# Side-chain replacements in a minibinder against the ribonuclease Y HD domain

How does a binder grip a surface that offers few charged groups? This site on the HD domain of ribonuclease Y, from Campylobacter jejuni subsp. jejuni serotype O:2, is largely helical and rich in small or aliphatic side chains. Burying such groups is generally favorable, but does little to fix a partner's orientation unless the shapes match.

Target sequence: ALAHSLEVAHLAGIIAAECGGDENLARRAGILHDIGKALTHDFEGSHVDLGAELCKRYKEHPVVINAIYAHHGHEEATSIESAAVCAADTLSAA

Starting binder, 83 residues: MVLEVLALLDVAAERADKEAAHKLTIAAIQAIGAEGQEIIEKREAGASEEEVRRLFAEVRRKLRMLRDLVRKFERIHRERYGQ

Predicted starting complex, target first:
Amino acid sequence: ALAHSLEVAHLAGIIAAECGGDENLARRAGILHDIGKALTHDFEGSHVDLGAELCKRYKEHPVVINAIYAHHGHEEATSIESAAVCAADTLSAA
Amino acid sequence: MVLEVLALLDVAAERADKEAAHKLTIAAIQAIGAEGQEIIEKREAGASEEEVRRLFAEVRRKLRMLRDLVRKFERIHRERYGQ
């Protein structure tokens, strides 16, 4: 949950920084990528859809929204930062 | 797959092709992540600790190659179009 999101944020930031991306934006996207899991008990929908809807409501950065969709393959990662979150999510399980 | 994408990124860097370099950097990050997922699946299937460690060392090496290619692109682009 929170520990996972913090680990993903850390690794995504490193990857983004090494690849010419925005480290802080990648860290933010990593923290928020699974935020919809907090909503699945109260609302219909996948955590991906719920997280994206929440972030859209609060006018979150489009890269963060792309990361939410891309980490489960609902959308292609369109930025260094969102790609870094997807890779970090996979690699953190190591 | 990762090495093939990195080779294409190297060509894009030599040509100072910003759009191609950006897209190929994204593709390389995704390909490296996919290799990481394959390694995790091998561990779950019973691969030895030594084999898993070796495979992740290869992933880290590919990340370093990617970093170096991004830096190469940035250097060449700066030389051709200014700082």

Every structure and outcome here is computed, and nothing is measured. Each mutant is made from and compared with the reference, the best design so far. The first reference is the starting binder, which has no reliable predicted placement on the target.

## 1. I26Y

The I26Y mutant, altered in binder helix 2, ranks worse than the reference and is set aside. A branched aliphatic side chain becomes a larger aromatic one. Neither design docks convincingly, so contacts cannot explain the loss.

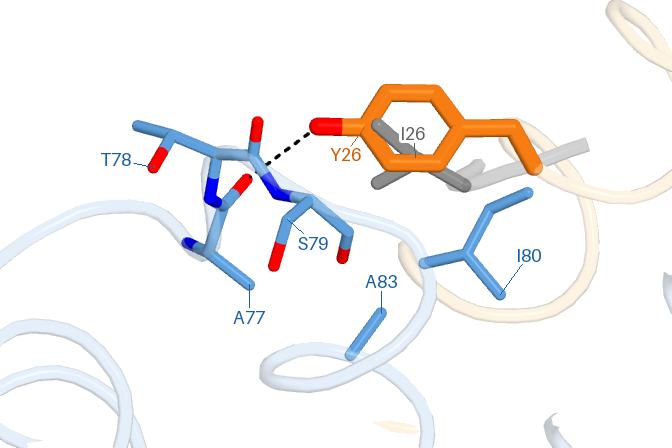
Binder replacement I26Y, with the old side chain in gray, the new one in orange, and target A77, T78, S79, I80 and A83 in blue. Throughout, dashed lines are the polar contacts of just the one model drawn; a bond that most other predictions lack is treated as absent in the text.

## 2. I40V

With I40V, predicted affinity is about the same, and the reference stays. Valine keeps the branching at this helix 2 position with one carbon fewer. The binder's placement remains uncertain.

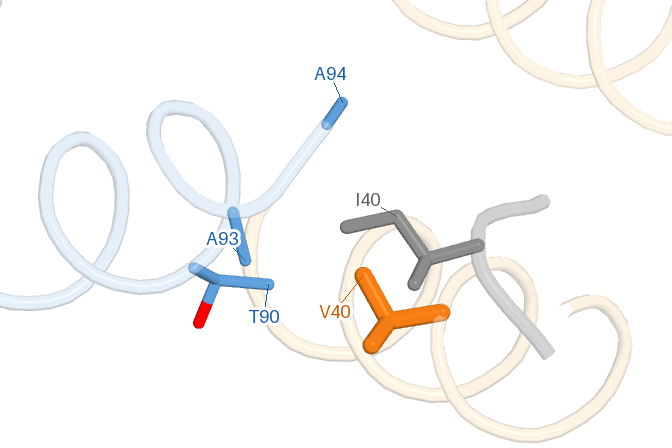
Binder replacement I40V with target T90, A93 and A94.

## 3. L66Y

Computed binding goes down with L66Y, so binder helix 3 keeps its leucine. Tyrosine brings a rigid ring and a hydroxyl, but without a trustworthy complex for either design, no particular contact can be blamed.

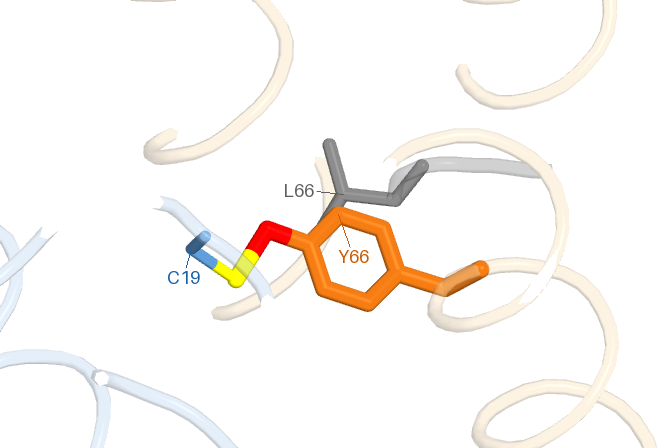
Binder replacement L66Y with target C19.

## 4. I26K

I26K is predicted to be damaging and is not kept. Lysine puts a flexible, charged side chain in place of a compact hydrophobic one. The binding geometry is unresolved before and after.

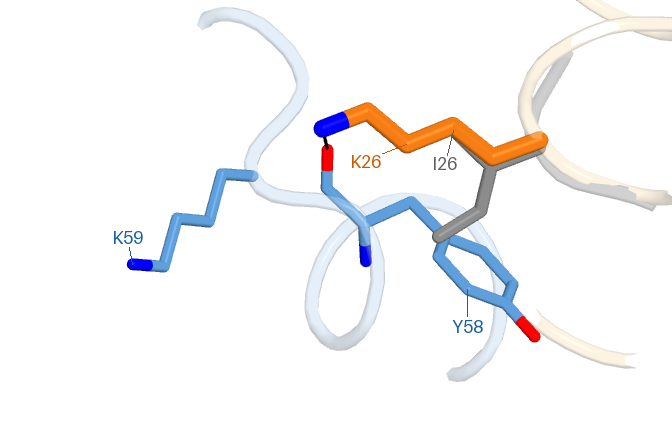
Binder replacement I26K, with the old binder superposed on the new pose and target Y58 and K59 drawn.

## 5. I26R

Predicted affinity also falls with I26R, and the reference is unchanged. Again there are no dependable contacts to compare. Tyrosine, lysine and arginine are all longer and more polar than isoleucine, which suggests that binder position 26 prefers something compact and nonpolar.

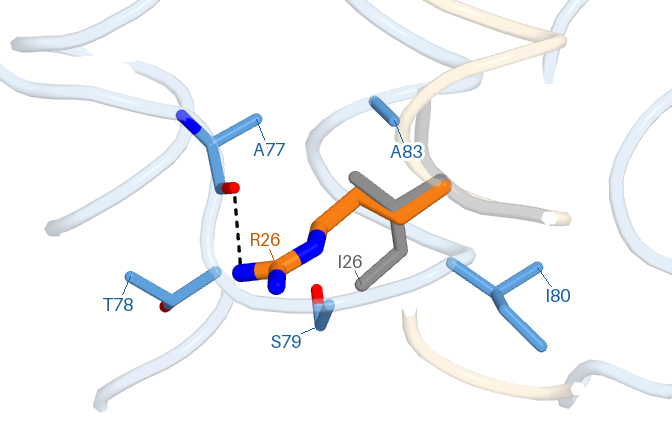
Binder replacement I26R with target A77, T78, S79, I80 and A83.

## 6. G33A

The G33A mutant ranks far better and becomes the reference. The previously unsettled binder now takes a defined position, with A33 in helix 2 resting against target C86 and A87. The added methyl plausibly fills a shallow space beside these small residues. Alanine also favors a helix more than glycine does, and both effects may contribute.

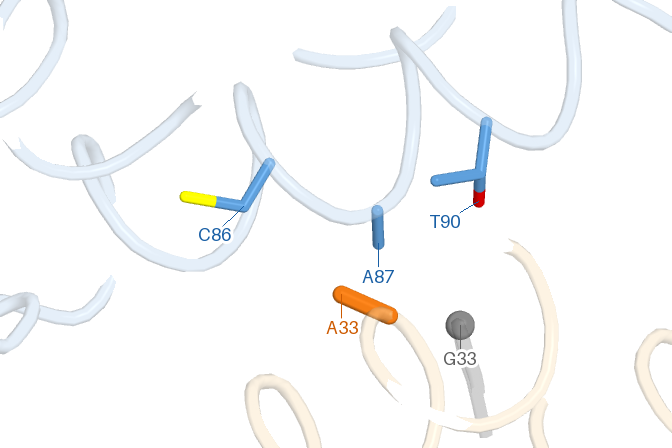
Binder replacement G33A with target C86, A87 and T90.

## 7. V59T

Predicted affinity rises sharply with V59T, which joins G33A in the reference. In binder helix 3, valine only grazes target L91, whereas threonine sits against it. Elsewhere, the backbone of binder A33 gains a hydrogen bond to target T90, and binder L63 meets target I15. Threonine is about the size of valine, with a hydroxyl in place of a methyl, so the gain may reflect better seating of both helices.

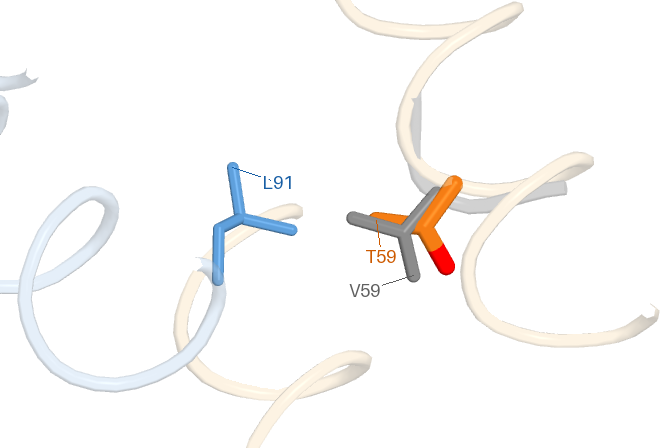
Binder replacement V59T with target L91.

## 8. A33V

A33V sends computed binding steeply down and is dropped. Alanine contacts target C86 and A87 while its backbone hydrogen-bonds to target T90. With valine, the binder has no reliable placement. Taken with glycine, this implies a narrow size window: a methyl fits, but a branched side chain probably holds the helices apart.

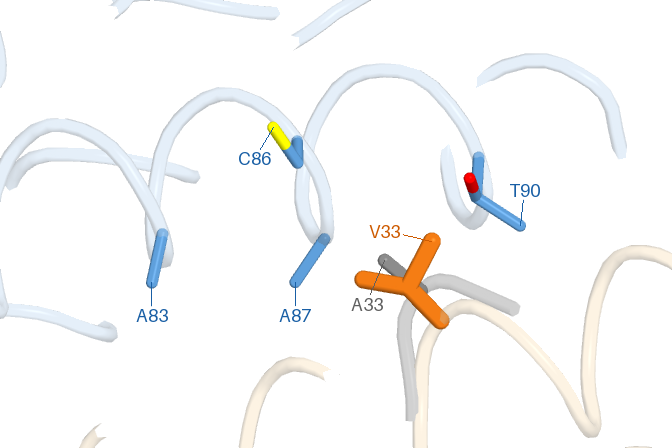
Binder replacement A33V with target A83, C86, A87 and T90.

## 9. R67N

The R67N mutant ranks far worse, so arginine stays. In the reference, this helix 3 residue lies against target E18, while the mutant no longer docks convincingly. Asparagine is short and neutral, and likely lacks both the reach and the complementary charge that suit a glutamate neighbor.

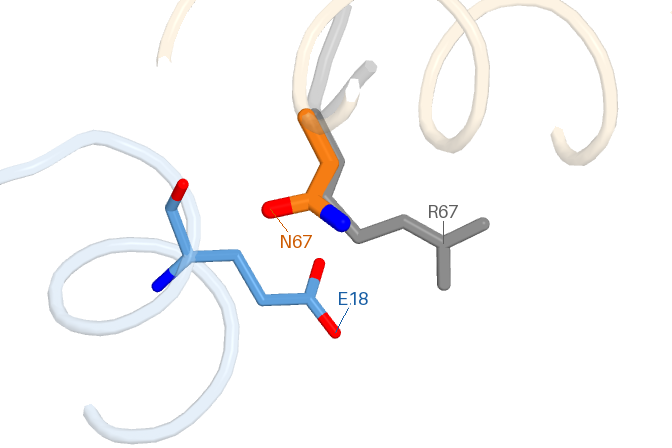
Binder replacement R67N with target E18.

## 10. L63I

L63I is predicted to be severely damaging and is not carried forward. Leucine in binder helix 3 nestles against target I15, but its isomer leaves the whole complex uncertain. Isoleucine branches closer to the backbone, so shape is a likelier cause than hydrophobicity.

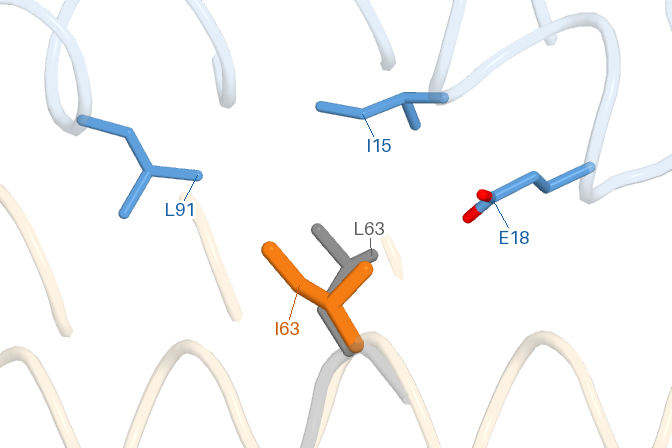
Binder replacement L63I with target I15, E18 and L91.

## 11. Q37K

Computed binding holds roughly level with Q37K, and the reference keeps glutamine. At this helix 2 position, glutamine just brushes target T90 and lysine makes fuller contact. The closer approach brings no evident benefit, perhaps because threonine offers no opposite charge.

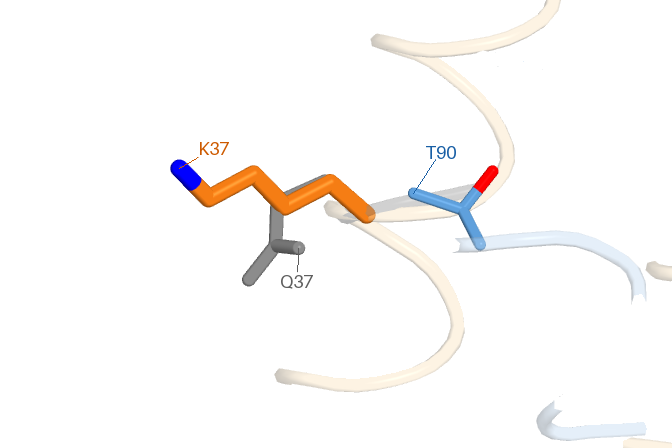
Binder replacement Q37K with target T90.

## 12. H22I

Predicted affinity is much lower with H22I, which is discarded. Histidine in binder helix 2 leans on target I80, whereas the mutant has no well-defined binding mode. The flat, partly polar ring may cover I80 in a way that a branched aliphatic group cannot, even though that group is more hydrophobic.

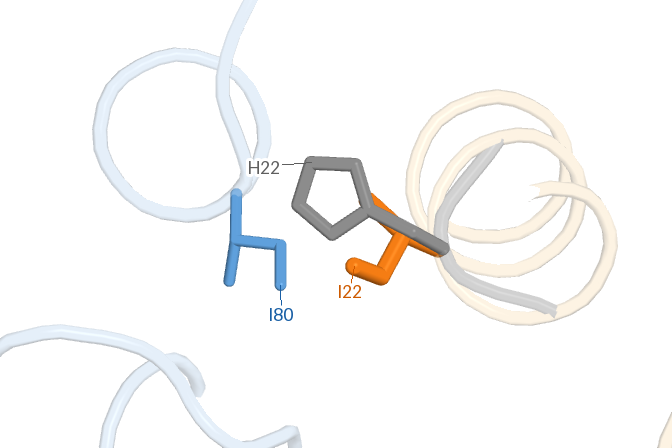
Binder replacement H22I with target I80.

## 13. I29L

I29L is predicted to be advantageous and enters the reference alongside G33A and V59T. Isoleucine in binder helix 2 contacts target C19, I80 and A83, and leucine retains only C19 and A83. The contacts alone therefore do not explain the gain. Leucine's greater helix propensity, or a less strained fit, could account for it.

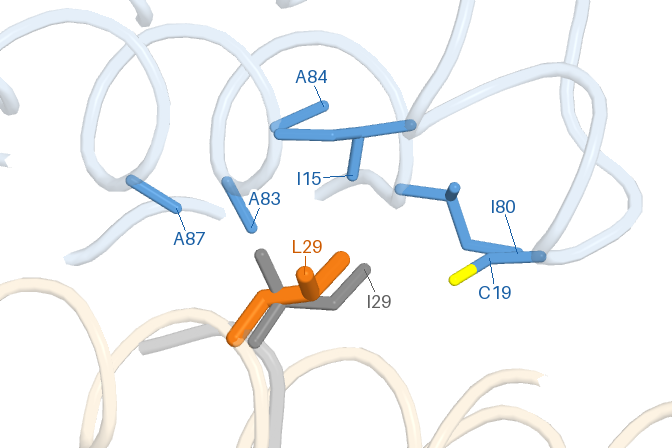
Binder replacement I29L with target I15, C19, I80, A83, A84 and A87.

## 14. R15K

The R15K mutant ranks about even with the reference and is not adopted. Neither side chain at this position in binder helix 1 makes lasting contact with the target, and both are positive, so little change is expected.

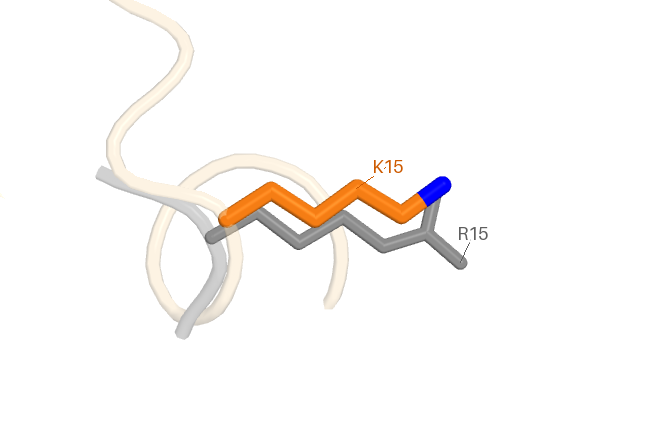
Binder replacement R15K, with no target residue near enough to be drawn.

## 15. R71M

R71M is predicted to be tolerated, with no gain to carry forward. Arginine in binder helix 3 skims target E18, and methionine makes no persistent contact. Binder R67 appears to be the partner that matters for this glutamate, while the charge one turn along seems dispensable.

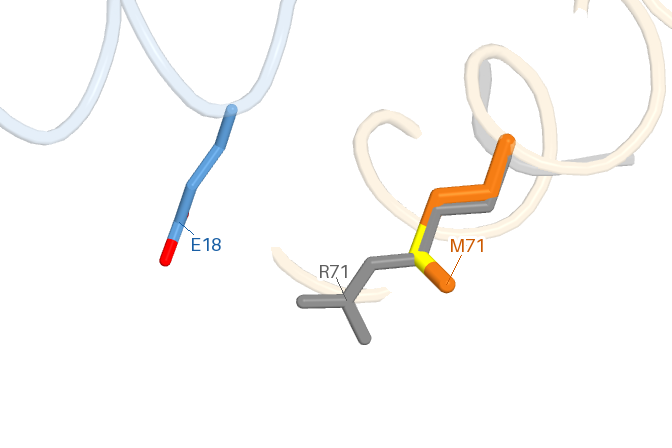
Binder replacement R71M with target E18.

## 16. I40T

Predicted affinity hardly moves with I40T, and isoleucine stays. Binder I40 lies across target T90 and A93, while threonine keeps only a glancing contact with A93. This packing seems to contribute little. The neutral result for valine agrees, although it comes from a binder of uncertain placement.

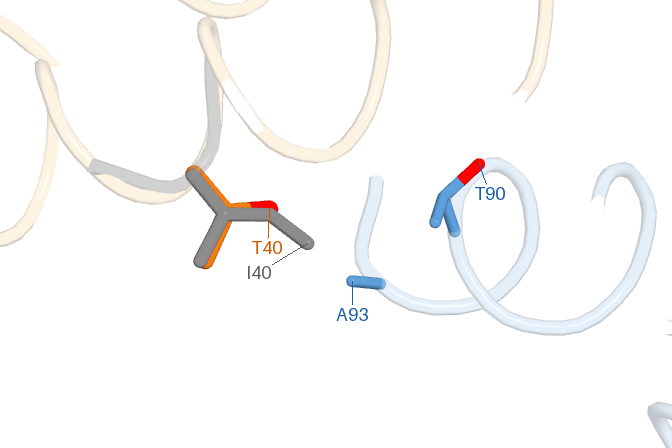
Binder replacement I40T with target T90 and A93.

## 17. V70Y

V70Y leaves computed binding essentially unchanged, so the reference stands. Valine in binder helix 3 touches target C19. Tyrosine keeps that contact and extends to target G20 in the adjoining loop, but binder L29 loses its own contact with C19. The gain and the loss may cancel.

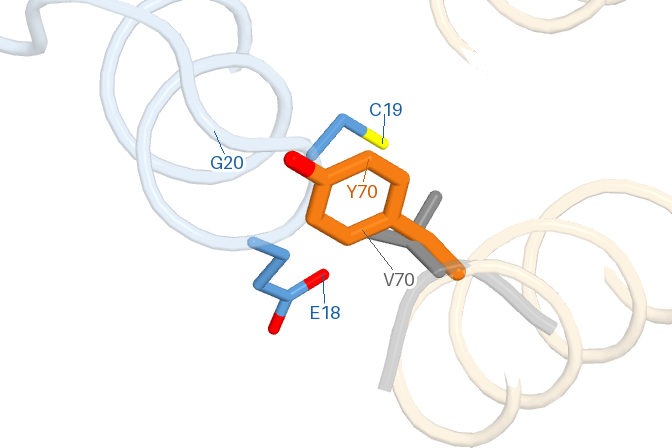
Binder replacement V70Y with target E18, C19 and G20.

## 18. R43H

With R43H, predicted affinity falls sharply, and the replacement is rejected. Arginine in binder helix 2 hydrogen-bonds to the backbone of target A93, whereas histidine holds no steady contact. Histidine is probably too short to bring a donor to that carbonyl.

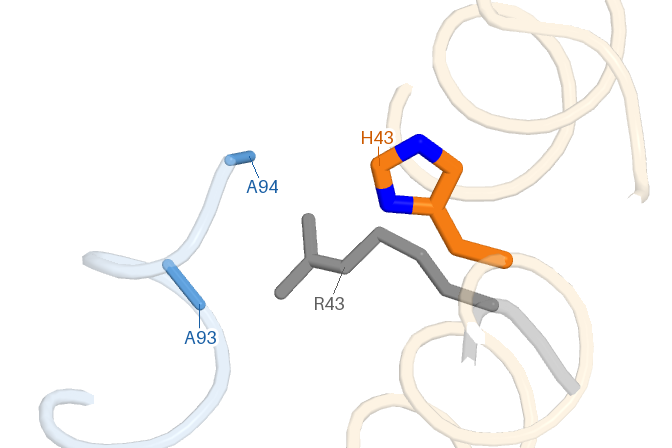
Binder replacement R43H with target A93 and A94.

## The best design

The best design overall is mutant 13, which carries I29L, G33A and V59T. It ranks far better than the start, and its interface is predicted with confidence.

Final sequence: MVLEVLALLDVAAERADKEAAHKLTIAALQAIAAEGQEIIEKREAGASEEEVRRLFAETRRKLRMLRDLVRKFERIHRERYGQ

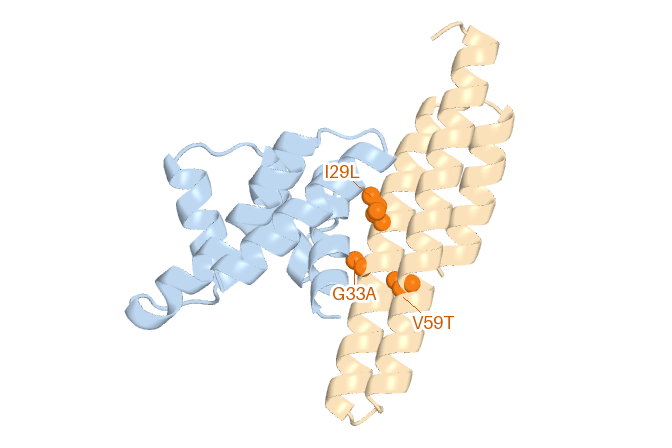
The whole final complex, with the target in pale blue, the binder in pale orange, and the changed side chains L29, A33 and T59 as orange spheres.

## What this target wants from a binder

The predictions favor two helices with closely fitted, mostly nonpolar side chains. On binder helix 2, they favor alanine at 33 against target C86 and A87, leucine at 29 against target C19 and A83, and histidine at 22 and isoleucine at 26 around target I80. On helix 3, they favor threonine at 59 against target L91, and leucines at 63 and 66 against target I15 and C19, respectively.

Long polar side chains flank this core: binder R43 reaches the backbone of target A93, and binder R67 lies along target E18. Binder T25 and F56 add packing, and binder Q30 hydrogen-bonds to the backbone of target A77, but their importance is untested. Binder positions 15, 37, 40, 70 and 71 accept the replacements tried, without improvement.

The predictions disfavor glycine or valine at 33, isoleucine at 22 or 63, longer and more polar residues at 26, tyrosine at 66, and the shorter side chains tried at 43 and 67. Modelled binding at this site appears to depend more on size, branching and reach than on added hydrophobicity.